Mutating a minibinder against a universal stress protein

The starting design is a 66-residue minibinder aimed at a universal stress protein from the FCB group of bacteria.

Target sequence: MAYKKILIAVDSSEYSMKAAKKGLELAHQLGAKAALLFVIEKSKAFGNVDAGITHEQALIVLKKEAEQTLDELAEMYNGNELMKFMPEGNPEEDILKNAQNWKANLLVLGTHGRTGLKHLLMGSVAERVMRHSDIPVMMVS

Starting binder: QSKLEELRELAEHVAQNNPFRDDDGDPIVFVLPKEGDISFFLLLDPDGNVIEVTLRVDDDDDDDDD

Co-folded model of the target and the binder:
Amino acid sequence: MAYKKILIAVDSSEYSMKAAKKGLELAHQLGAKAALLFVIEKSKAFGNVDAGITHEQALIVLKKEAEQTLDELAEMYNGNELMKFMPEGNPEEDILKNAQNWKANLLVLGTHGRTGLKHLLMGSVAERVMRHSDIPVMMVS
Amino acid sequence: QSKLEELRELAEHVAQNNPFRDDDGDPIVFVLPKEGDISFFLLLDPDGNVIEVTLRVDDDDDDDDD
């Protein structure tokens, strides 16, 4: 089996967590190295004047969400070492960049609970990553 | 051995060794890097069948700025 390094892209959604669990189980079964990647989107750190929330405070919340998500998945993983990446940036770009830099052989993504080829053509992070990936992609729903 | 054959082997491994079928009717999709305008997909259905699909993908949406 040629898949030695599996990068798993996650967010806090339930279908992303389900996909990550399946990716981690696959990595364990293959004896592959696993890495979790949560891209923190600074552009989504919206302040709220009415609630007294600044952009910086919103970013702290996003970072805590990323940490909590990765920690929950790490607690479930029964394999050896698990790498964790939490770059700040753009999901499409940073997923591809981290797959290249870490030299992943397989990328695992979660999608909504809809599956089928027509849903893969939607303008989503997963669809754009799939279109531009230099490595195979496993799409889990 | 081609990249498609390696991916099919992965899909078959998943079909045999994982309880991915706890959600009714939700297949797993394996995607190869495209070659030109052509993308290859493998669909793993809940029954464990691996179905090969080939699509022509439109990718003329890049902006080439100098």
């Amino acid at each position: 089996m040629a898949y030695k390094k599996i990068l798993i892209a996650v967010d806090s959604s339930e279908y992303s967590m389900k996909a990550a669990k399946k990716g981690l189980e696959l990595a364990h079964q293959l004896g592959a190295k696993a890495a979790l990647l949560f891209v923190i989107e600074k552009s989504k750190a919206f302040g709220n004047v009415d609630a007294g929330i600044t952009h910086e405070q919103a970013l702290i919340v996003l970072k805590k969400e990323a940490e909590q998500t990765l920690d929950e998945l790490a607690e479930m993983y029964n394999g050896n070492e698990l790498m964790k990446f939490m770059p700040e940036g753009n999901p499409e770009e940073d997923i591809l960049k981290n797959a290249q830099n870490w030299k992943a052989n397989l990328l695992v993504l979660g999608t909504h609970g809809r599956t089928g080829l027509k849903h893969l053509l939607m303008g989503s992070v997963a669809e754009r990553v799939m279109r531009h990936s230099d490595i195979p992609v496993m799409m889990v729903s | 051995q081609s990249k498609l054959e390696e991916l099919r082997e992965l899909a078959e491994h998943v079909a045999q060794n994982n309880p991915f079928r706890d959600d009714d009717g939700d297949p797993i999709v394996f995607v190869l890097p495209k070659e030109g305008d052509i993308s290859f997909f493998l669909l793993l259905d809940p029954d464990g069948n691996v179905i090969e699909v080939t699509l022509r993908v439109d990718d003329d949406d890049d902006d080439d700025d100098d």

The binder holds on mainly through a helix and a strand. On its first helix, Leu10 rests among target Met1, Tyr3, Leu26 and Leu106, while His13 lies against target Met1 and Leu30 and hydrogen-bonds to Gln29. Its first strand pairs with a target strand, with backbone hydrogen bonds joining binder Val29 and Val31 to target Met139 and Val137, respectively. The binder loop between helix and strand passes target Lys22, and Phe41, on the second strand, meets target Leu117, Leu120 and Met130.

Nothing here is measured: the structures are computed, and each outcome comes from comparing predicted interfaces. Every mutant is built on the best design so far, called the template, and judged against it.

1. L10V, N18L, D22N and F41Y together give a far poorer predicted binder, with no reliable placement on the target. Valine shortens the side chain that reaches target Tyr3, Leu26 and Leu106, and tyrosine brings a hydroxyl to the nonpolar patch around target Met130. Either could be costly, but neither can be separated from the two loop mutations.

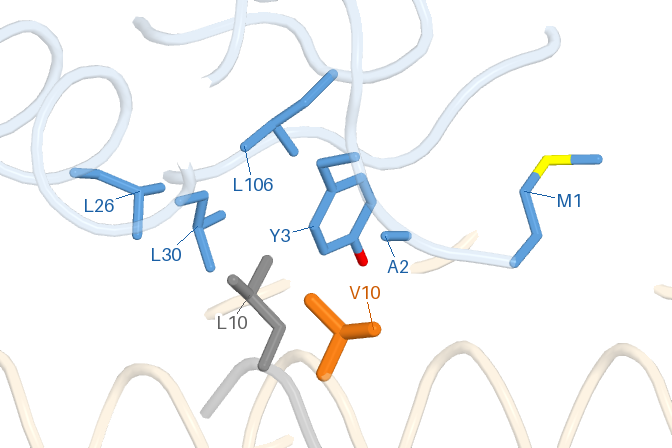
L10V near target Met1, Tyr3, Leu26 and Leu106, with the old side chain gray, the new one orange and target residues blue. Here and below, any dashes link polar atoms that lie close in one sampled model; the text goes by what most predictions agree on, which may be fewer bonds.

2. With K3P alone, predicted affinity increases. Binder Lys3 has no lasting contact, the proline only grazes target Tyr3, and a hydrogen bond between binder Asn17 and target Gln29 disappears, so the contacts do not explain the gain. Proline often suits the first turn of a helix and may steady this one. The mutant becomes the template.

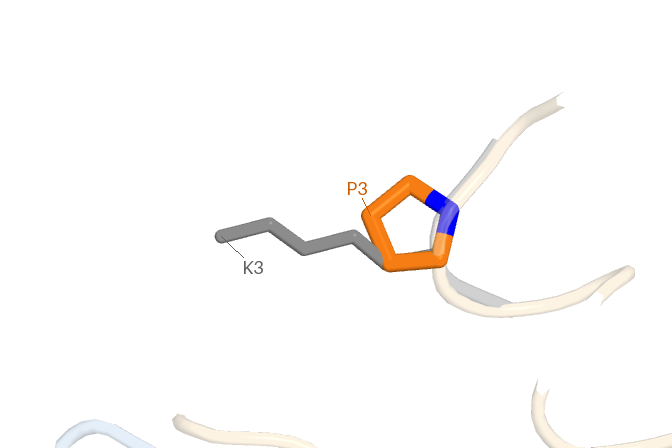
K3P, with no target residue near enough to be drawn.

3. F20L with F41Y is expected to hurt badly. In the template, Phe20 only brushes target Lys22 and Phe41 leans on target Met130, while the mutant has no dependable docked position. A polar hydroxyl may be unwelcome beside the methionine, though this pair does not isolate it.

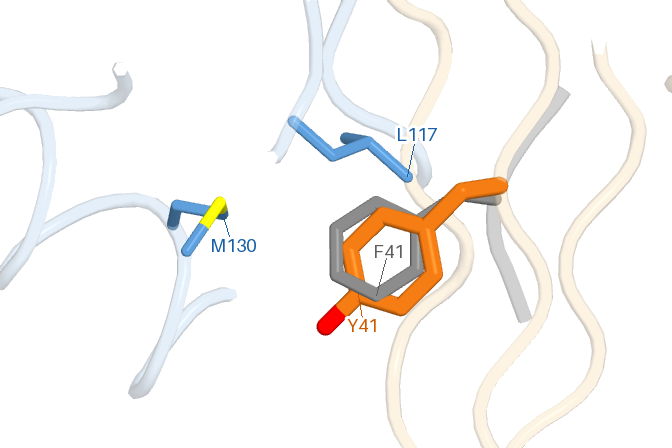
F41Y beside target Leu117 and Met130.

4. Combining F20L with P33N sharply decreases predicted affinity and leaves the complex undefined. Binder Pro33 sits just past the first strand, against target Asp134, Ile135 and Pro136. Asparagine would trade that rigid nonpolar ring for a flexible polar group, a plausible cause, although F20L may also contribute.

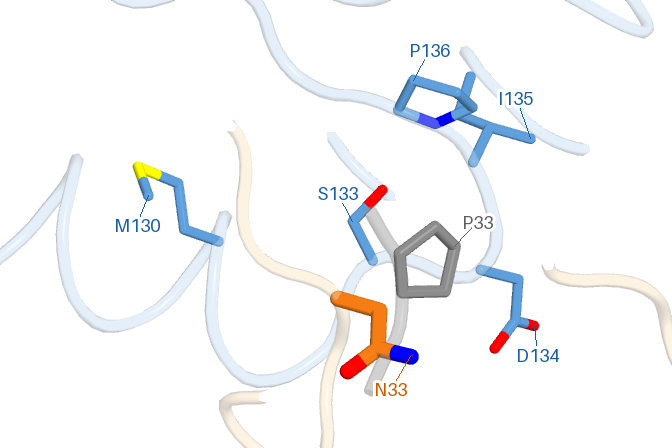
P33N beside target Asp134, Ile135 and Pro136.

5. The mutant carrying V29H and V31W is expected to be a much weaker binder, and no trustworthy arrangement emerges for it. Both valines pair with the target's backbone, and Val31 also touches target Met130. Valine's branched shape favors strands, so two larger rings may loosen the pairing or crowd the surface beside it.

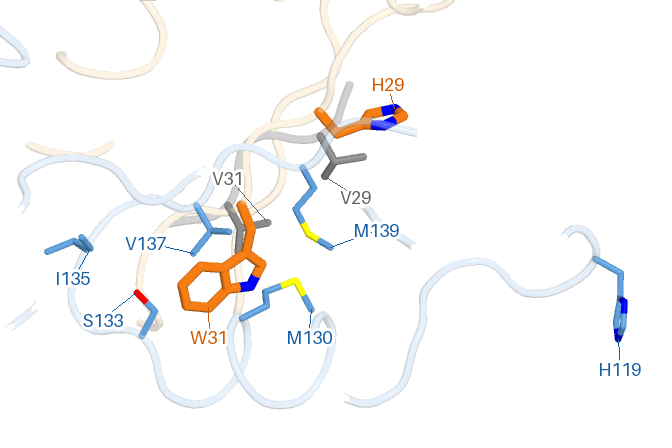
V29H and V31W near target Met130, Val137 and Met139.

6. E9Q plus H13A is predicted to be strongly deleterious, leaving the binder's position uncertain. Binder Glu9 hardly reaches target Met1, whereas His13 contacts Met1 and Leu30 and hydrogen-bonds to Gln29. Alanine offers neither the ring nor its polar nitrogens, which makes H13A the likelier cause.

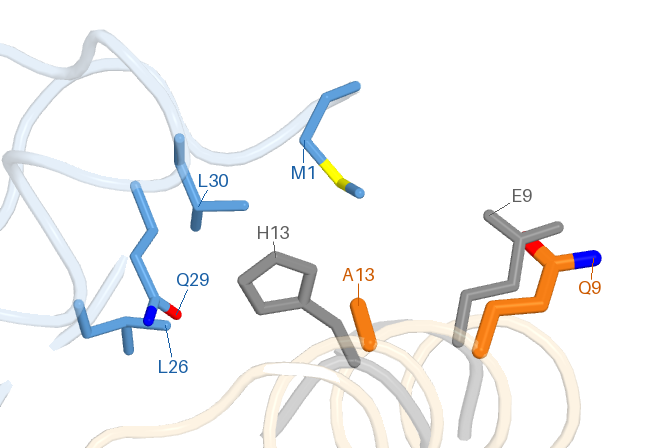
E9Q and H13A with target Met1, Leu26, Gln29 and Leu30.

7. L10M and N17T make a far poorer predicted binder that cannot be placed with confidence. Binder Asn17 only skims target Gln29, while Leu10 fills the hydrophobic patch around target Leu26 and Leu106. Methionine is nonpolar too, but longer and more flexible. If it is responsible, this patch selects for shape as well as hydrophobicity.

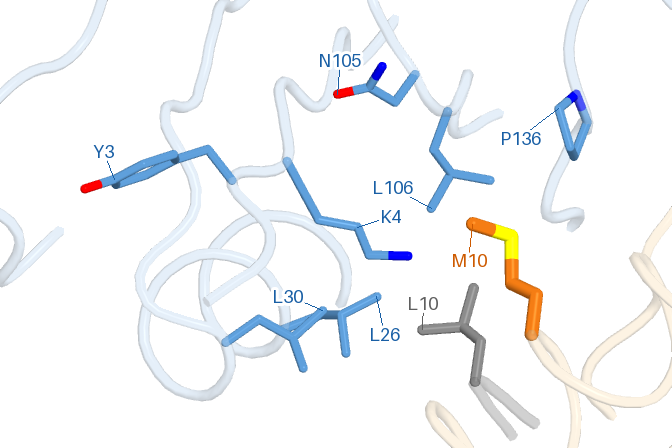
L10M among target Tyr3, Leu26, Leu30 and Leu106.

8. L7V, F20K, V31F and D66Q are together expected to hurt. Binder Val7 touches target Pro136 but lacks the backbone hydrogen bond between Leu7 and target Tyr3. Phe31 keeps the pairing with target Val137 and touches Met139 as well as Met130. Lys20 gives up a faint contact with target Lys22, perhaps through charge repulsion, and position 66 stays out of the interface. An added contact evidently does not guarantee a better prediction.

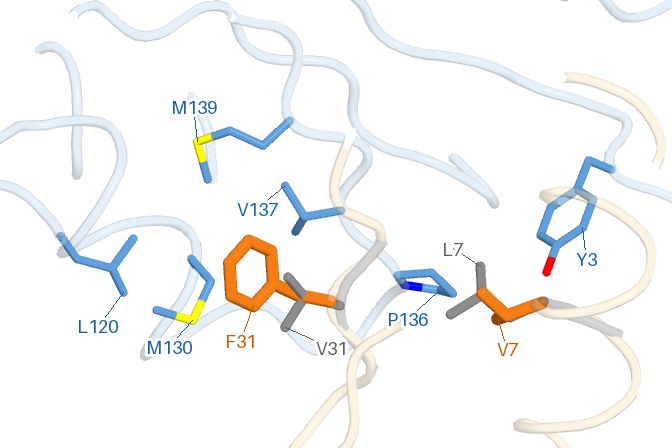
L7V and V31F with target Tyr3, Met130, Pro136, Val137 and Met139.

9. Predicted affinity decreases steeply with H13V and D23K, and no clear binding mode remains. Valine cannot reproduce the histidine's hydrogen bond to target Gln29. Binder Asp23 lies at the edge of target Lys18 and Lys22, where a lysine would face two like charges. Both are reasonable suspects.

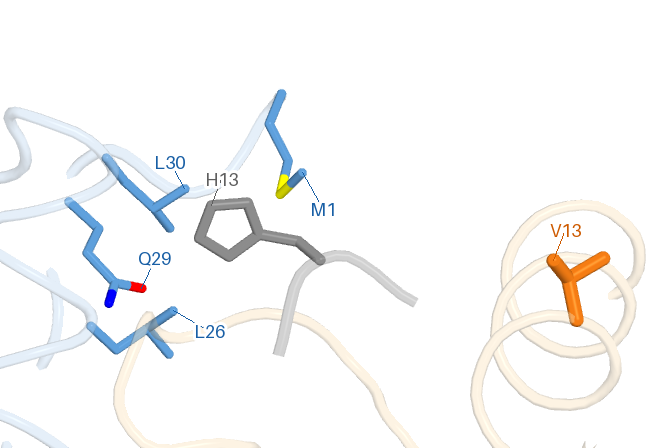
H13V overlaid on the template's pose, near target Met1, Leu26, Gln29 and Leu30.

10. F20L, R21L, D26K and L43I yield a better predicted binder. Where Phe20 only brushed target Lys22, Leu20 nestles against Lys22, Glu25, Leu26 and Gln29, and its backbone hydrogen-bonds to Lys22. Binder Lys26 rests on target Ser141 and bonds to the backbone of Gly113, Leu21 grazes target Lys22, and Ile43 makes no steady contact. Elsewhere, binder Asp22 and Asp24 gain salt bridges to target Lys18 and Asn17 settles on target Gln29, while Val14 leaves target Leu26. The loop seems to fit more closely, though no single mutation can take the credit. All four enter the template, so F20L is acceptable in at least this setting.

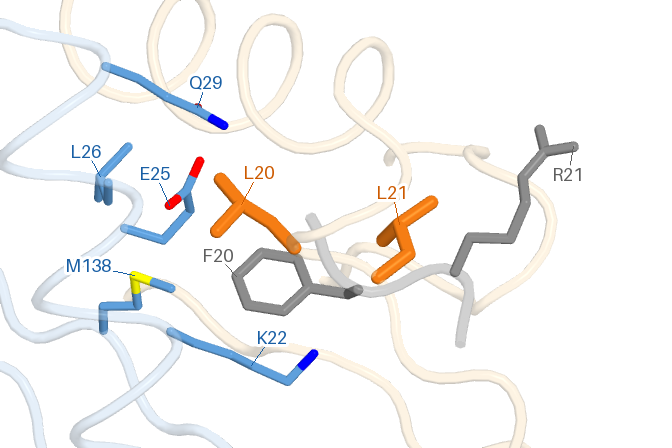
F20L and R21L beside target Lys22, Glu25, Leu26 and Gln29.

11. H13F, D22P, P33N and D66Q are predicted to be highly deleterious as a set, with no credible docking. Phenylalanine keeps a ring at position 13 but cannot make the side-chain hydrogen bond to target Gln29. The mutant also removes the Asp22 charge that pairs with target Lys18 and the Pro33 ring beside target Pro136, so the cause is ambiguous.

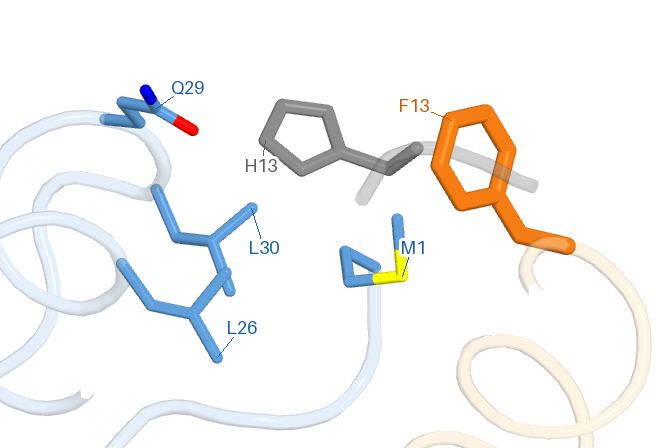
H13F overlaid on the template's pose, with target Met1, Leu26, Gln29 and Leu30.

12. With V29A and F30D, the design is expected to be a much weaker binder, and its placement is unresolved. Binder Phe30 covers target Met138, a nonpolar partner ill suited to aspartate. Alanine could still make the backbone bond to target Met139, but it favors strands less than valine does.

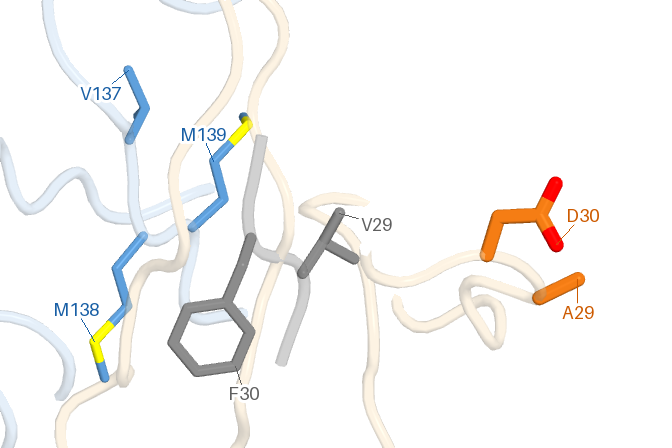
V29A and F30D overlaid on the template's pose, along target Val137, Met138 and Met139.

13. V57K is predicted to be roughly neutral. Binder Val57 has only a glancing contact with target Arg131, and the lysine has no steady partner. This position probably contributes little to the interface, and the template keeps its valine.

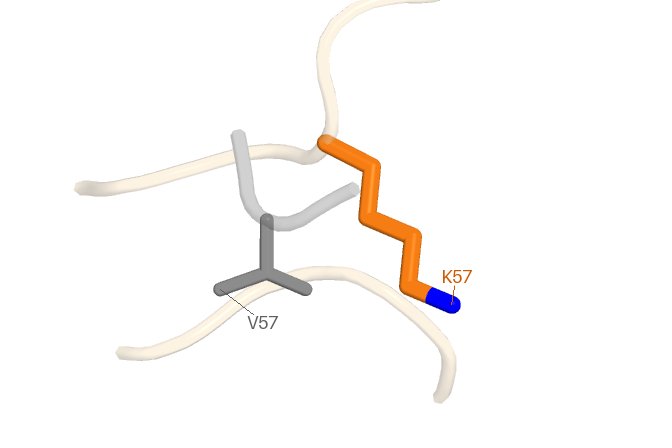
V57K with the old binder overlaid on the new pose and no target residue near enough to be drawn.

14. E9D with P19R leaves predicted affinity about the same. Binder Pro19 just reaches target Lys22, whereas Arg19 forms a salt bridge with Glu25. The shorter Asp9 largely withdraws from target Met1, and binder Asn17 swaps packing for a hydrogen bond with target Gln29. Gains and losses may cancel, or the salt bridge may be worth little. Neither mutation is kept.

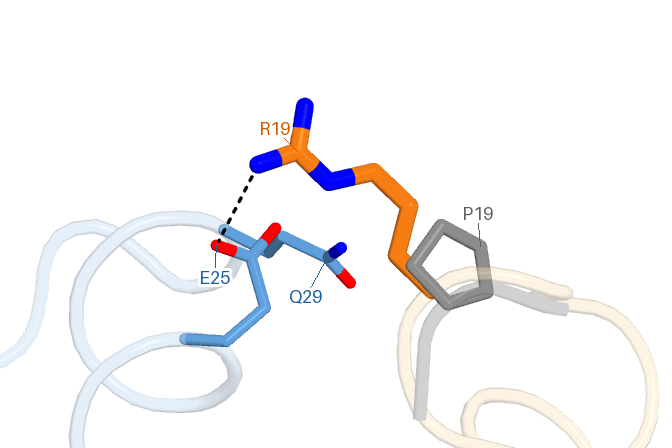
P19R near target Glu25 and Gln29.

15. P33N on its own is expected to hurt severely. Without the proline against target Asp134, Ile135 and Pro136, the binder no longer docks convincingly. The ring probably supplies both a snug fit and a fixed backbone turn. This mutation could suffice to explain mutants 4 and 11, which therefore say little about their other changes.

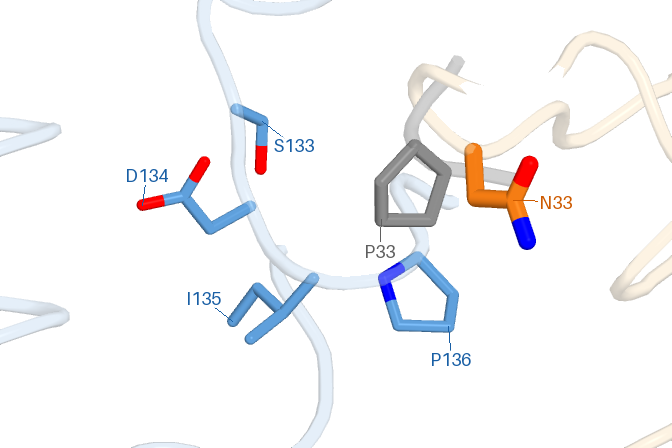
P33N next to target Ser133, Asp134, Ile135 and Pro136.

16. H13A and F30Y produce a far poorer predicted binder with no well-defined complex. Alanine again strips away the side chain that meets target Met1, Gln29 and Leu30, and tyrosine adds a hydroxyl near target Met138. The parallel with mutant 6 points to H13A without clearing F30Y.

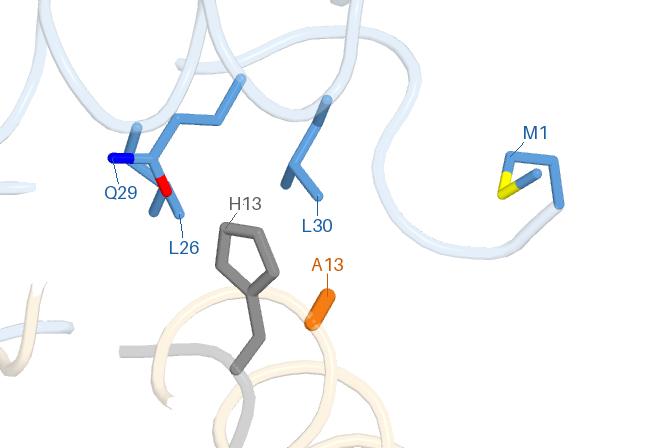
H13A facing target Met1, Leu26, Gln29 and Leu30.

17. L10V, L20Q, D24E and F30L greatly decrease predicted affinity, and the bound position becomes unreliable. Three nonpolar contacts change at once: the binder's side chains shrink at position 10, by target Leu106, and at 30, by Met138, while position 20 turns polar beside Leu26. D24E preserves the charge that pairs with target Lys18, so lost packing is the likelier explanation.

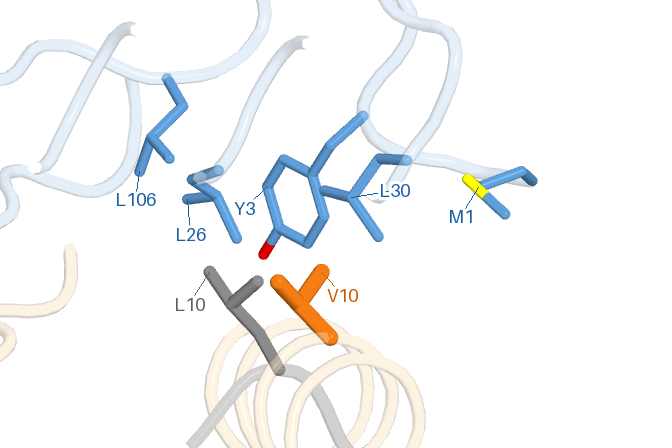
L10V among target Met1, Tyr3, Leu26, Leu30 and Leu106.

18. The mutant with D22P and P27L is expected to be a stronger binder. Binder Pro27 only skims target Met139 and Ser141, but Leu27 pairs backbone to backbone with Ser141, and neighboring Ile28 gains contact with target Val140. Unlike proline, leucine has a backbone NH to donate, which may let the strand pairing extend. Binder positions 22 and 24 lose their salt bridges to target Lys18, and Asp23 takes over. A backbone hydrogen bond to target Lys22 likewise passes from binder Leu20 to Pro19, and Asn17 loses its packing with target Gln29. Both mutations are kept, with their separate shares unknown.

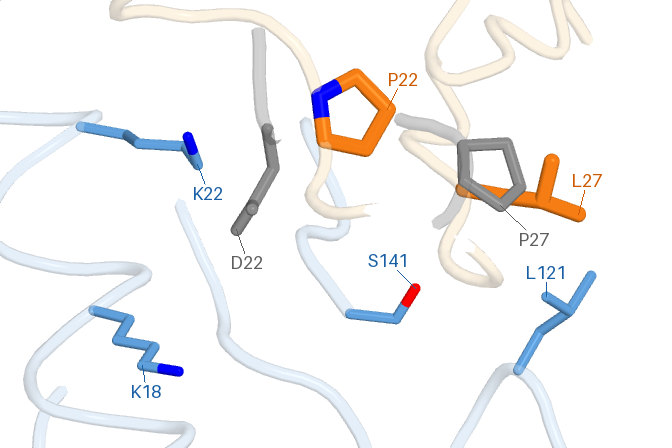
D22P and P27L with target Lys18, Lys22, Leu121 and Ser141.

The best design overall is mutant 18, a far better predicted binder than the start, with a confidently modelled interface. It carries K3P, F20L, R21L, D22P, D26K, P27L and L43I.

Final binder: QSPLEELRELAEHVAQNNPLLPDDGKLIVFVLPKEGDISFFLILDPDGNVIEVTLRVDDDDDDDDD

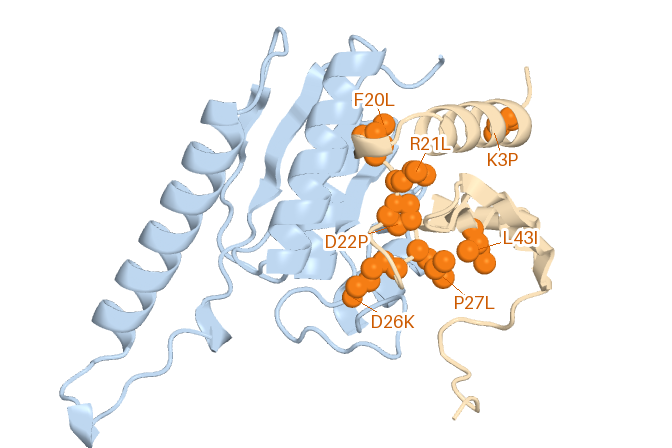
The whole final complex, with the target pale blue, the binder pale orange and side chains that differ from the start as orange spheres.

Against this target, the predictions favor keeping the helix and strand contacts intact. On the binder's helix, that means leucine at 10 for the patch of target Tyr3, Leu26 and Leu106, and histidine at 13 to combine packing with a hydrogen bond to Gln29. On the strands, it means compact valines at 29 and 31, and phenylalanines at 30 and 41 against target Met138 and Met130. Proline at 33 has the firmest support, because the other positions changed only in combinations.

The predicted gains come with proline at 3 and with sets of mutations that mostly remodel the connecting loop. The favored loop has a leucine at 20 against the target helix, an aspartate within reach of target Lys18, and a residue at 27 whose backbone can pair with target Ser141. The predictions argue against asparagine at 33 and, more tentatively, against replacing binder Leu10 or His13, enlarging the strand valines, or adding polar groups opposite target Met130 and Met138.